# A nanobody at the helix and loop of a Bacteroidales HTH protein

A tryptophan sits in one of the helices of this site, just ahead of a short loop and near a second helix lined with charged side chains. The target is an HTH cro/C1-type domain-containing protein from Bacteroidales, possibly just one domain of it. All the structures and binding effects here were computed, and none were measured.

Target sequence: MNISPTGVAITDRFFEAIEILRSKKKLRGLQTLTRNHGLNYGNVAFIKSHRNTSVLKPEILAYLARDYGISCEWLLLGIGPVFKTVPAKNA

Starting nanobody: QVQLQESGGGLVQAGGSLRLSCAASGRTDSTKVMGWFRQAPGKEREFVAAVFLVGDITYNADSVKGRFTISRDNAKNTVSLQMNSLKPEDTAVYYCAATRKNYIDIATFEYWGQGTQVTVSS

In silico complex, binder last:
């Protein structure tokens, strides 16, 4: 059964976020993410090449948002900034 | 490798309506989002509306929500912007844009039309 266009788009943005985080040196790569959260790298890597028929577990999106500041709105809807707006903090 | 051509701009009185169209040609099979941006004199180009081409999911900027509607015409690779209840602050050059990315970010839109002027008089 094929994944909906919305589901494919969410998966596309997840992997784009990985590349964005790598380019900004905030994450070394997908394997680092999977190791940090006890996920199977091979399963997530399989999804990368099978986006029309495989779905990410929702919690992997939450890890990007919680741990790396990726916007939930951007991940789920593809609109707004990639990184969530941070309240005025000494960052 | 993708060409975008806008049409439908012009002069209209406040409260009026205008419909913009954008025809895409060339290698359009990997395009994921098409949309409209606008730039008023002395201001930065800003997002207006976009459609995700798979699934036809649309989003509008807050400033035009309820007044503008983006849609895909029955002809493939053509999007339109219906602009109702126009205000003088809608005066701008309107640009059609397209991207192969599956999200809306002005910095990543790869293909741009030459723009069409919309002028709303009071």
């Amino acid at each position: 059964m094929n994944i909906s266009p919305t589901g494919v788009a969410i998966t596309d943005r997840f992997f784009e976020a990985i590349e964005i985080l790598r380019s900004k040196k905030k994450l070394r790569g997908l394997q680092t993410l999977t190791r940090n959260h006890g996920l199977n790298y091979g399963n997530v890597a399989f999804i990368k090449s099978h986006r029309n028929t495989s779905v990410l577990k929702p919690e992997i999106l939450a890890y990007l948002a919680r741990d790396y500041g990726i916007s939930c709105e951007w991940l789920l809807l593809g609109i707004g900034p990639v990184f969530k707006t941070v309240p005025a903090k000494n960052a | 490798q993708v060409q975008l051509q806008e049409s439908g701009g012009g002069l209209v009185q406040a409260g009026g309506s205008l419909r913009l169209s954008c025809a895409a040609s060339g290698r359009t099979d990997s395009t994921k989002v098409m949309g409209w941006f606008r730039q008023a004199p002395g201001k930065e180009r800003e997002f207006v509306a976009a459609v995700f081409l798979v699934g036809d999911i649309t989003y509008n900027a807050d400033s035009v929500k309820g007044r503008f509607t983006i849609s895909r015409d029955n002809a493939k690779n053509t999007v339109s912007l219906q602009m109702n209840s126009l205000k003088p602050e809608d005066t701008a050059v309107y640009y059609c844009a397209a991207t192969r990315k599956n999200y809306i970010d002005i910095a990543t839109f790869e293909y741009w039309g030459q723009g069409t002027q919309v002028t709303v008089s009071s």

Numbering runs sequentially along each chain, without an antibody scheme.

In the starting model, the nanobody's CDR3 laid Y103 against that tryptophan, W74, and against target R13, E16 and G78. Binder K101 paired with E16, N102 met A9, D12 and R13, and I104 reached G78. From CDR2, F52, V54 and Y59 touched target G78, P5 and I79 respectively, while K32 in CDR1 formed a salt bridge with D12.

Each mutant was built on the best design so far and compared with it. All swaps were in the nanobody.

## CDR2 and the target's loop

The first mutant combined G55->W and Y59->Q in CDR2 and was predicted to diminish binding sharply. G55 had made no lasting contact, Y59 had rested on target I79, and the mutant could not be placed reliably. Replacing a flexible glycine with a bulky ring may have strained the loop, but the swaps were not separated.

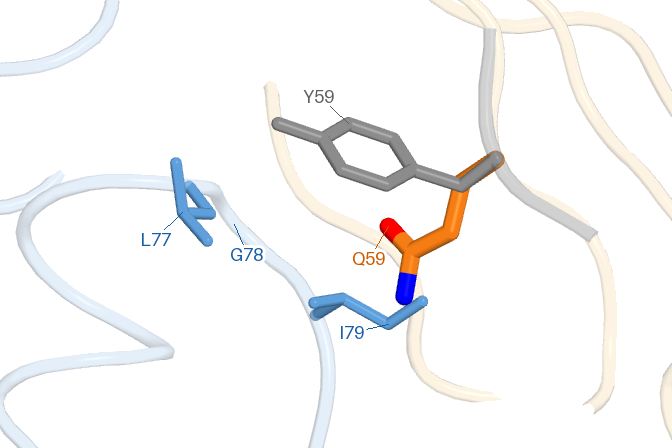
Y59->Q, laid onto the earlier design's pose near target L77, G78 and I79, with the old side chain gray, the new one orange and target residues blue. In every panel, a dashed line is a polar contact in that particular model; the text counts only contacts that most of the models share.

F52->L in CDR2, together with I106->E in CDR3, was predicted to boost binding, and both were kept. The phenylalanine had lain against target G78, whereas leucine only grazed R13 and L77. Position 106 had no persistent contact either way. Binder I57 settled onto L77, while the K32 salt bridge and Y59's contact with I79 disappeared. The smaller side chain may have let CDR2 reseat, though neither swap can be credited alone.

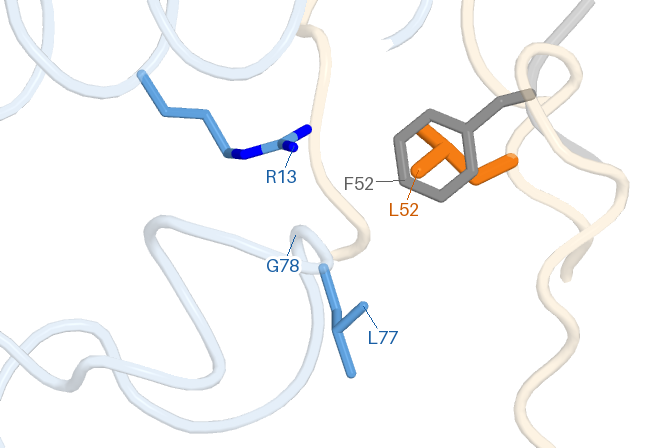
F52->L beside target R13, L77 and G78.

With Y59->S, predicted binding rose again, making this the best design so far. Neither the tyrosine, by then, nor the serine held on to the target, so the contacts don't explain the gain.

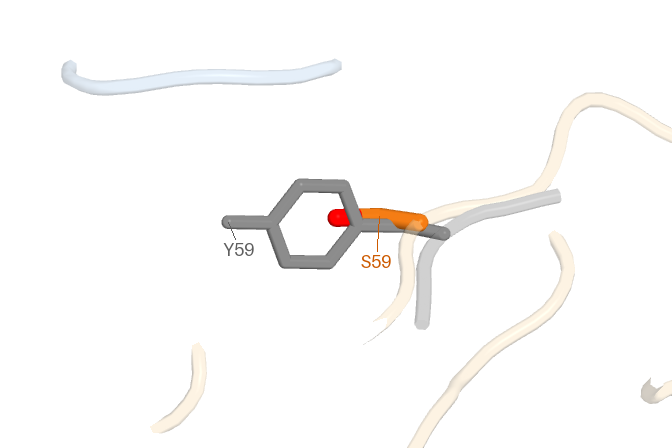
Y59->S, with no target residue close enough to draw.

L52->V left predicted binding about the same, and leucine stayed. Valine brushed target G78 and I79 as well as R13 and L77, while binder Y103 slipped off R13. Such glancing contacts seemed to suit either aliphatic side chain.

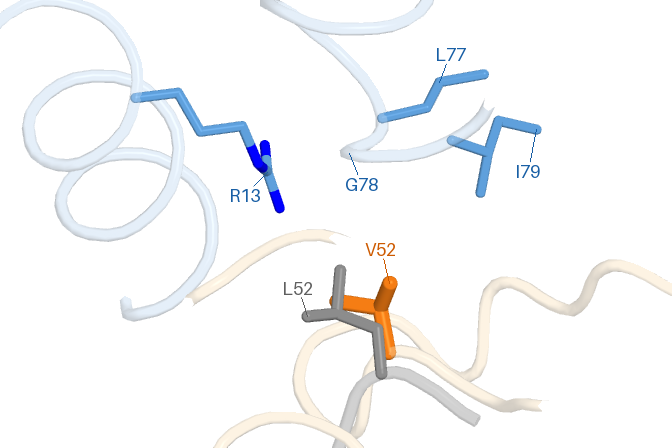
L52->V near target R13, L77, G78 and I79.

## CDR3 beside W74 and G78

I104->T was predicted to diminish binding severely. The isoleucine's backbone had been hydrogen-bonded to that of target G78, and with threonine no dependable complex emerged. Threonine has the same backbone groups and similar branching, so its smaller, more polar side chain was the likely problem.

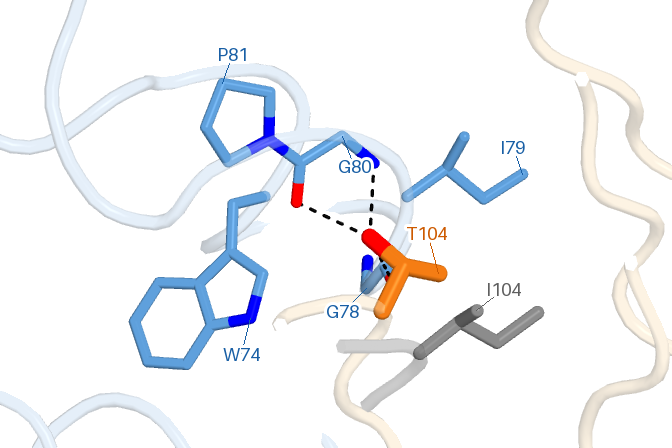
I104->T near target W74 and the stretch from G78 to P81.

A larger side chain, I104->F, also brought a steep predicted loss. The model could no longer settle on a pose that would show whether the G78 bond survived. Phenylalanine is hydrophobic too, which suggests that shape mattered as well.

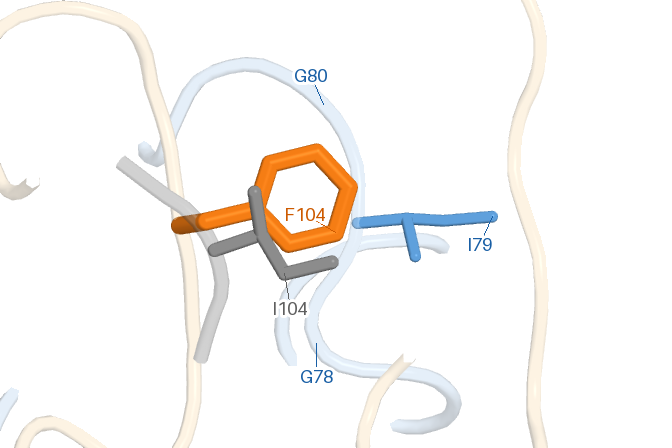
I104->F beside target G78, I79 and G80.

Pairing Y103->D with I104->G was predicted to diminish binding greatly. The tyrosine had covered target R13, E16, W74 and G78 and hydrogen-bonded to E16, but the mutant's placement was uncertain. Aspartate would put a negative charge near E16, and glycine could loosen the backbone that met G78. Either might have done the damage.

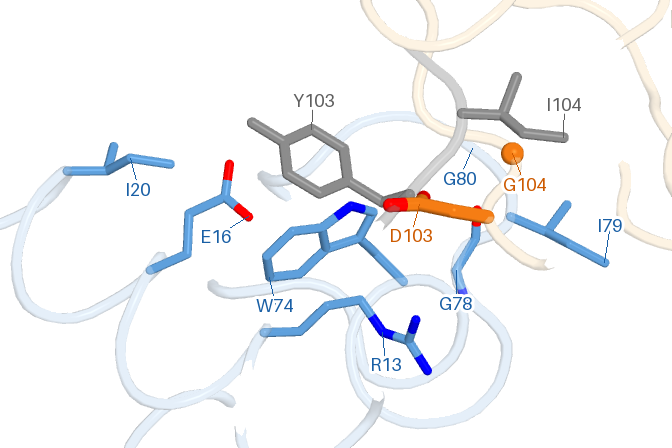
Y103->D and I104->G among target residues including R13, E16, W74 and G78.

Y103->W with I104->S likewise cut predicted binding heavily and gave no trustworthy pose. Position 103 stayed aromatic, but 104 became small and polar, echoing the threonine mutant.

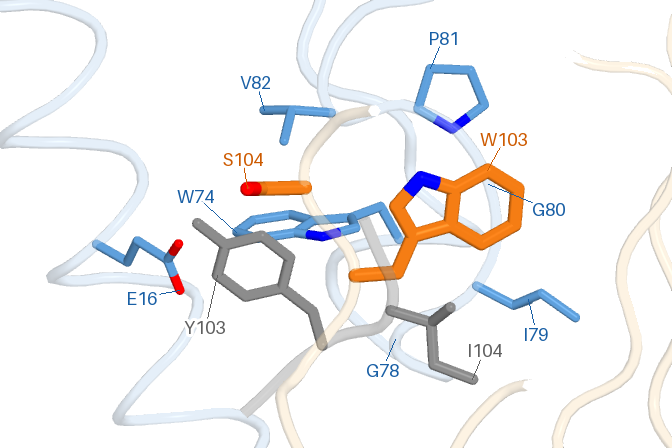
Y103->W and I104->S near target residues including E16, W74 and G78.

## Across CDR2 and CDR3

The next mutant joined I57->F in CDR2 to Y103->W and was predicted to diminish binding. I57 had been lying against target L77 and I79, and phenylalanine kept only L77. Tryptophan covered the same residues as tyrosine but lacked its hydrogen bond to E16. Binder K101 also lost its hold on E16, salt bridge included, although L52 gained contact with G78. Since tryptophan could be accommodated here, serine at 104 was probably the larger problem in the previous mutant.

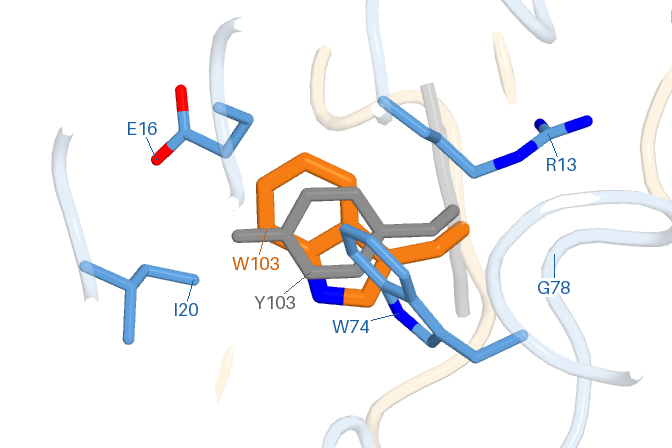
Y103->W against target R13, E16, I20, W74 and G78.

Even the conservative I104->L lowered predicted binding, though less drastically than the other swaps there. Leucine preserved the backbone bond to target G78, and binder L52 moved onto G78, but K101 no longer nestled against E16. Isoleucine's particular shape may help hold CDR3 in register.

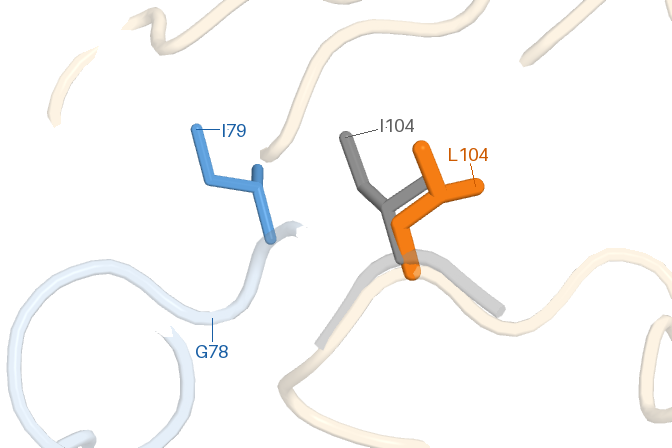
I104->L beside target G78 and I79.

For L52->G combined with Y103->N, the prediction was a large drop in binding. Leucine's light touch on target R13 and L77 and tyrosine's broad contact gave way to an unresolved interface. Losing the ring was the likelier cause, but glycine may also have loosened CDR2.

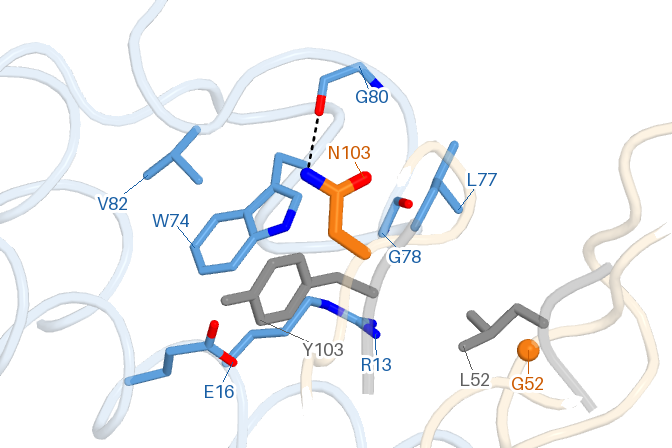
Y103->N and L52->G near target residues including R13, E16, W74 and L77.

L52->M and K101->R together were predicted to diminish binding. Methionine skimmed target R13 and L77 as leucine had, and G78 too. In CDR3, arginine kept the salt bridge to E16 but not lysine's close fit against it, hinting that charge was only part of lysine's contribution.

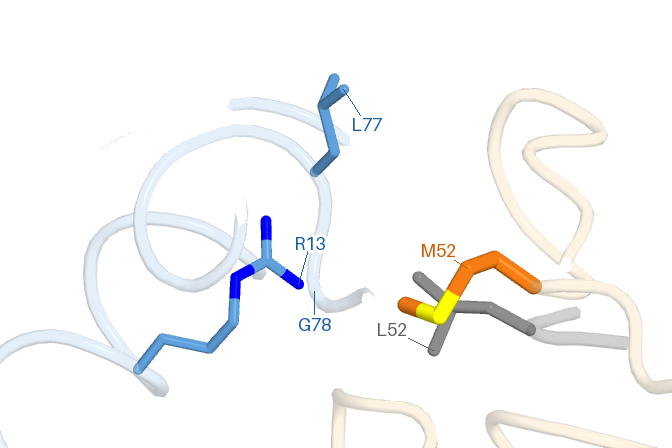
L52->M near target R13, L77 and G78.

## The charged helix and L77

Predicted binding fell steeply with N102->Y and Y103->Q in CDR3, and the pose became unreliable. N102 had sat against target A9, hydrogen-bonded to D12 and formed a backbone hydrogen bond with R13. A bulky tyrosine may not fit there, and glutamine could hardly replace the ring that had met W74.

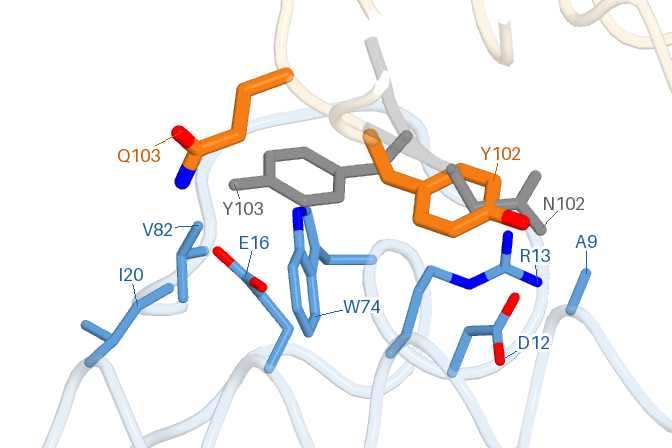
N102->Y and Y103->Q, laid onto the earlier design's pose near target residues including A9, D12, R13, E16 and W74.

I57->S with K101->R was predicted to diminish binding markedly. Serine traded isoleucine's nonpolar contact with target L77 and I79 for a hydrogen bond to the L77 backbone, while arginine again kept just the salt bridge to E16. This fared worse than the other arginine mutant, suggesting that the new bond was poor compensation, though that mutant also differed at 52.

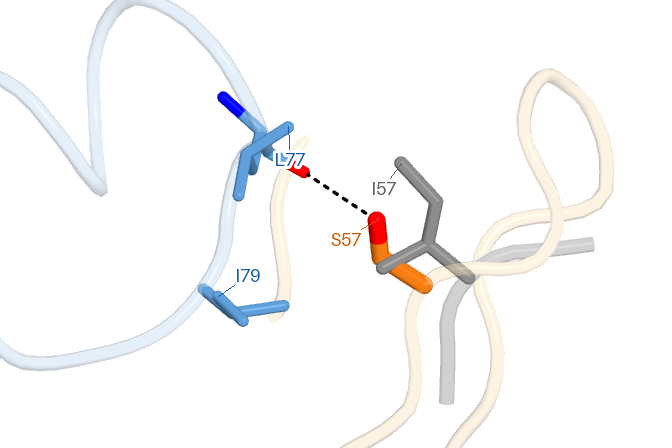
I57->S beside target L77 and I79.

On its own, N102->V caused a large predicted loss, with no convincing placement on the target. Valine is close to asparagine in size but has no amide to bond with target D12, and its branching may disfavor the loop's shape.

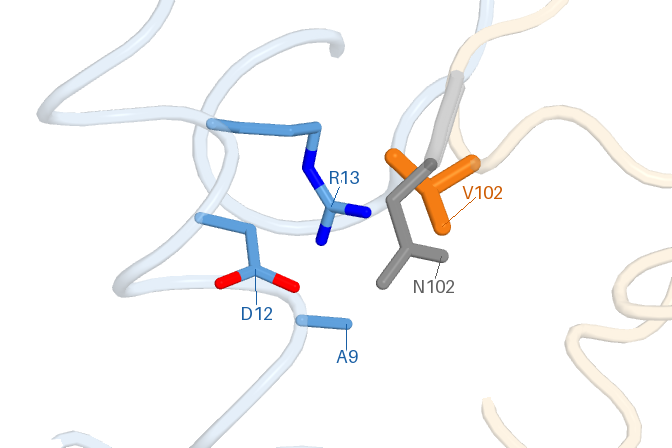
N102->V near target A9, D12 and R13.

M34->V in CDR1 and I57->E in CDR2 were predicted to boost binding, and both were carried forward. Position 34 had no regular target contact before or after. Glutamate let go of target I79 but still leaned on L77, presumably through its methylene groups, and binder L52 came to rest on G78. These contacts don't show which swap helped.

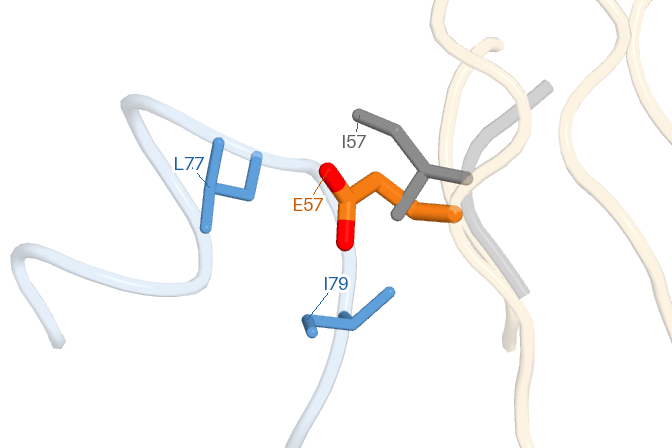
I57->E beside target L77 and I79.

## The whole interface

That mutant was the best overall. It carried M34->V, F52->L, I57->E, Y59->S and I106->E, had a confidently modelled interface, and was predicted to bind far better than the starting nanobody.

Final nanobody: QVQLQESGGGLVQAGGSLRLSCAASGRTDSTKVVGWFRQAPGKEREFVAAVLLVGDETSNADSVKGRFTISRDNAKNTVSLQMNSLKPEDTAVYYCAATRKNYIDEATFEYWGQGTQVTVSS

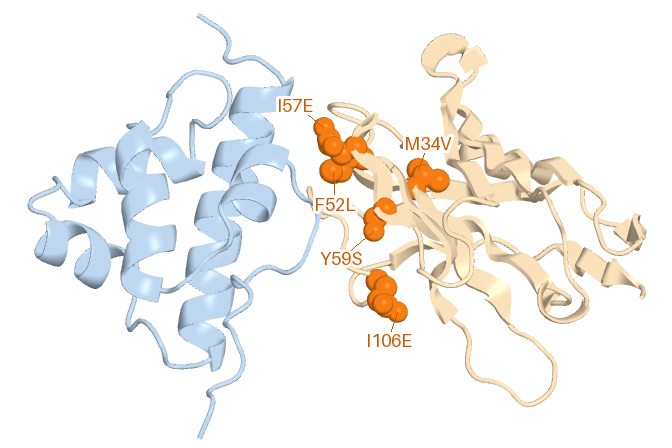
The final complex, with the target pale blue, the binder pale orange and side chains that differ from the start shown as orange spheres.

The predictions favor leaving binder positions 101 to 104 intact to carry the interface. That means lysine at 101 against target E16, asparagine at 102 bonding to D12 and R13, and tyrosine at 103 spanning R13, E16, W74 and G78 with a hydrogen bond to E16. At 104, where the backbone meets G78, they favor isoleucine even over leucine. The evidence is most direct at 102 and 104, since 101 and 103 were changed only alongside other swaps.

CDR2 appears to have more latitude. The predictions favor a modest aliphatic side chain at 52, serine over tyrosine at 59, and a residue at 57 that can lie against target L77, though contact alone did not guarantee a gain. Binder V54 stayed on target P5 but was never varied. The changes to avoid are a hydrophobic replacement at 102, a small, polar or aromatic residue at 104 and, more tentatively, arginine at 101 or the loss of tyrosine at 103.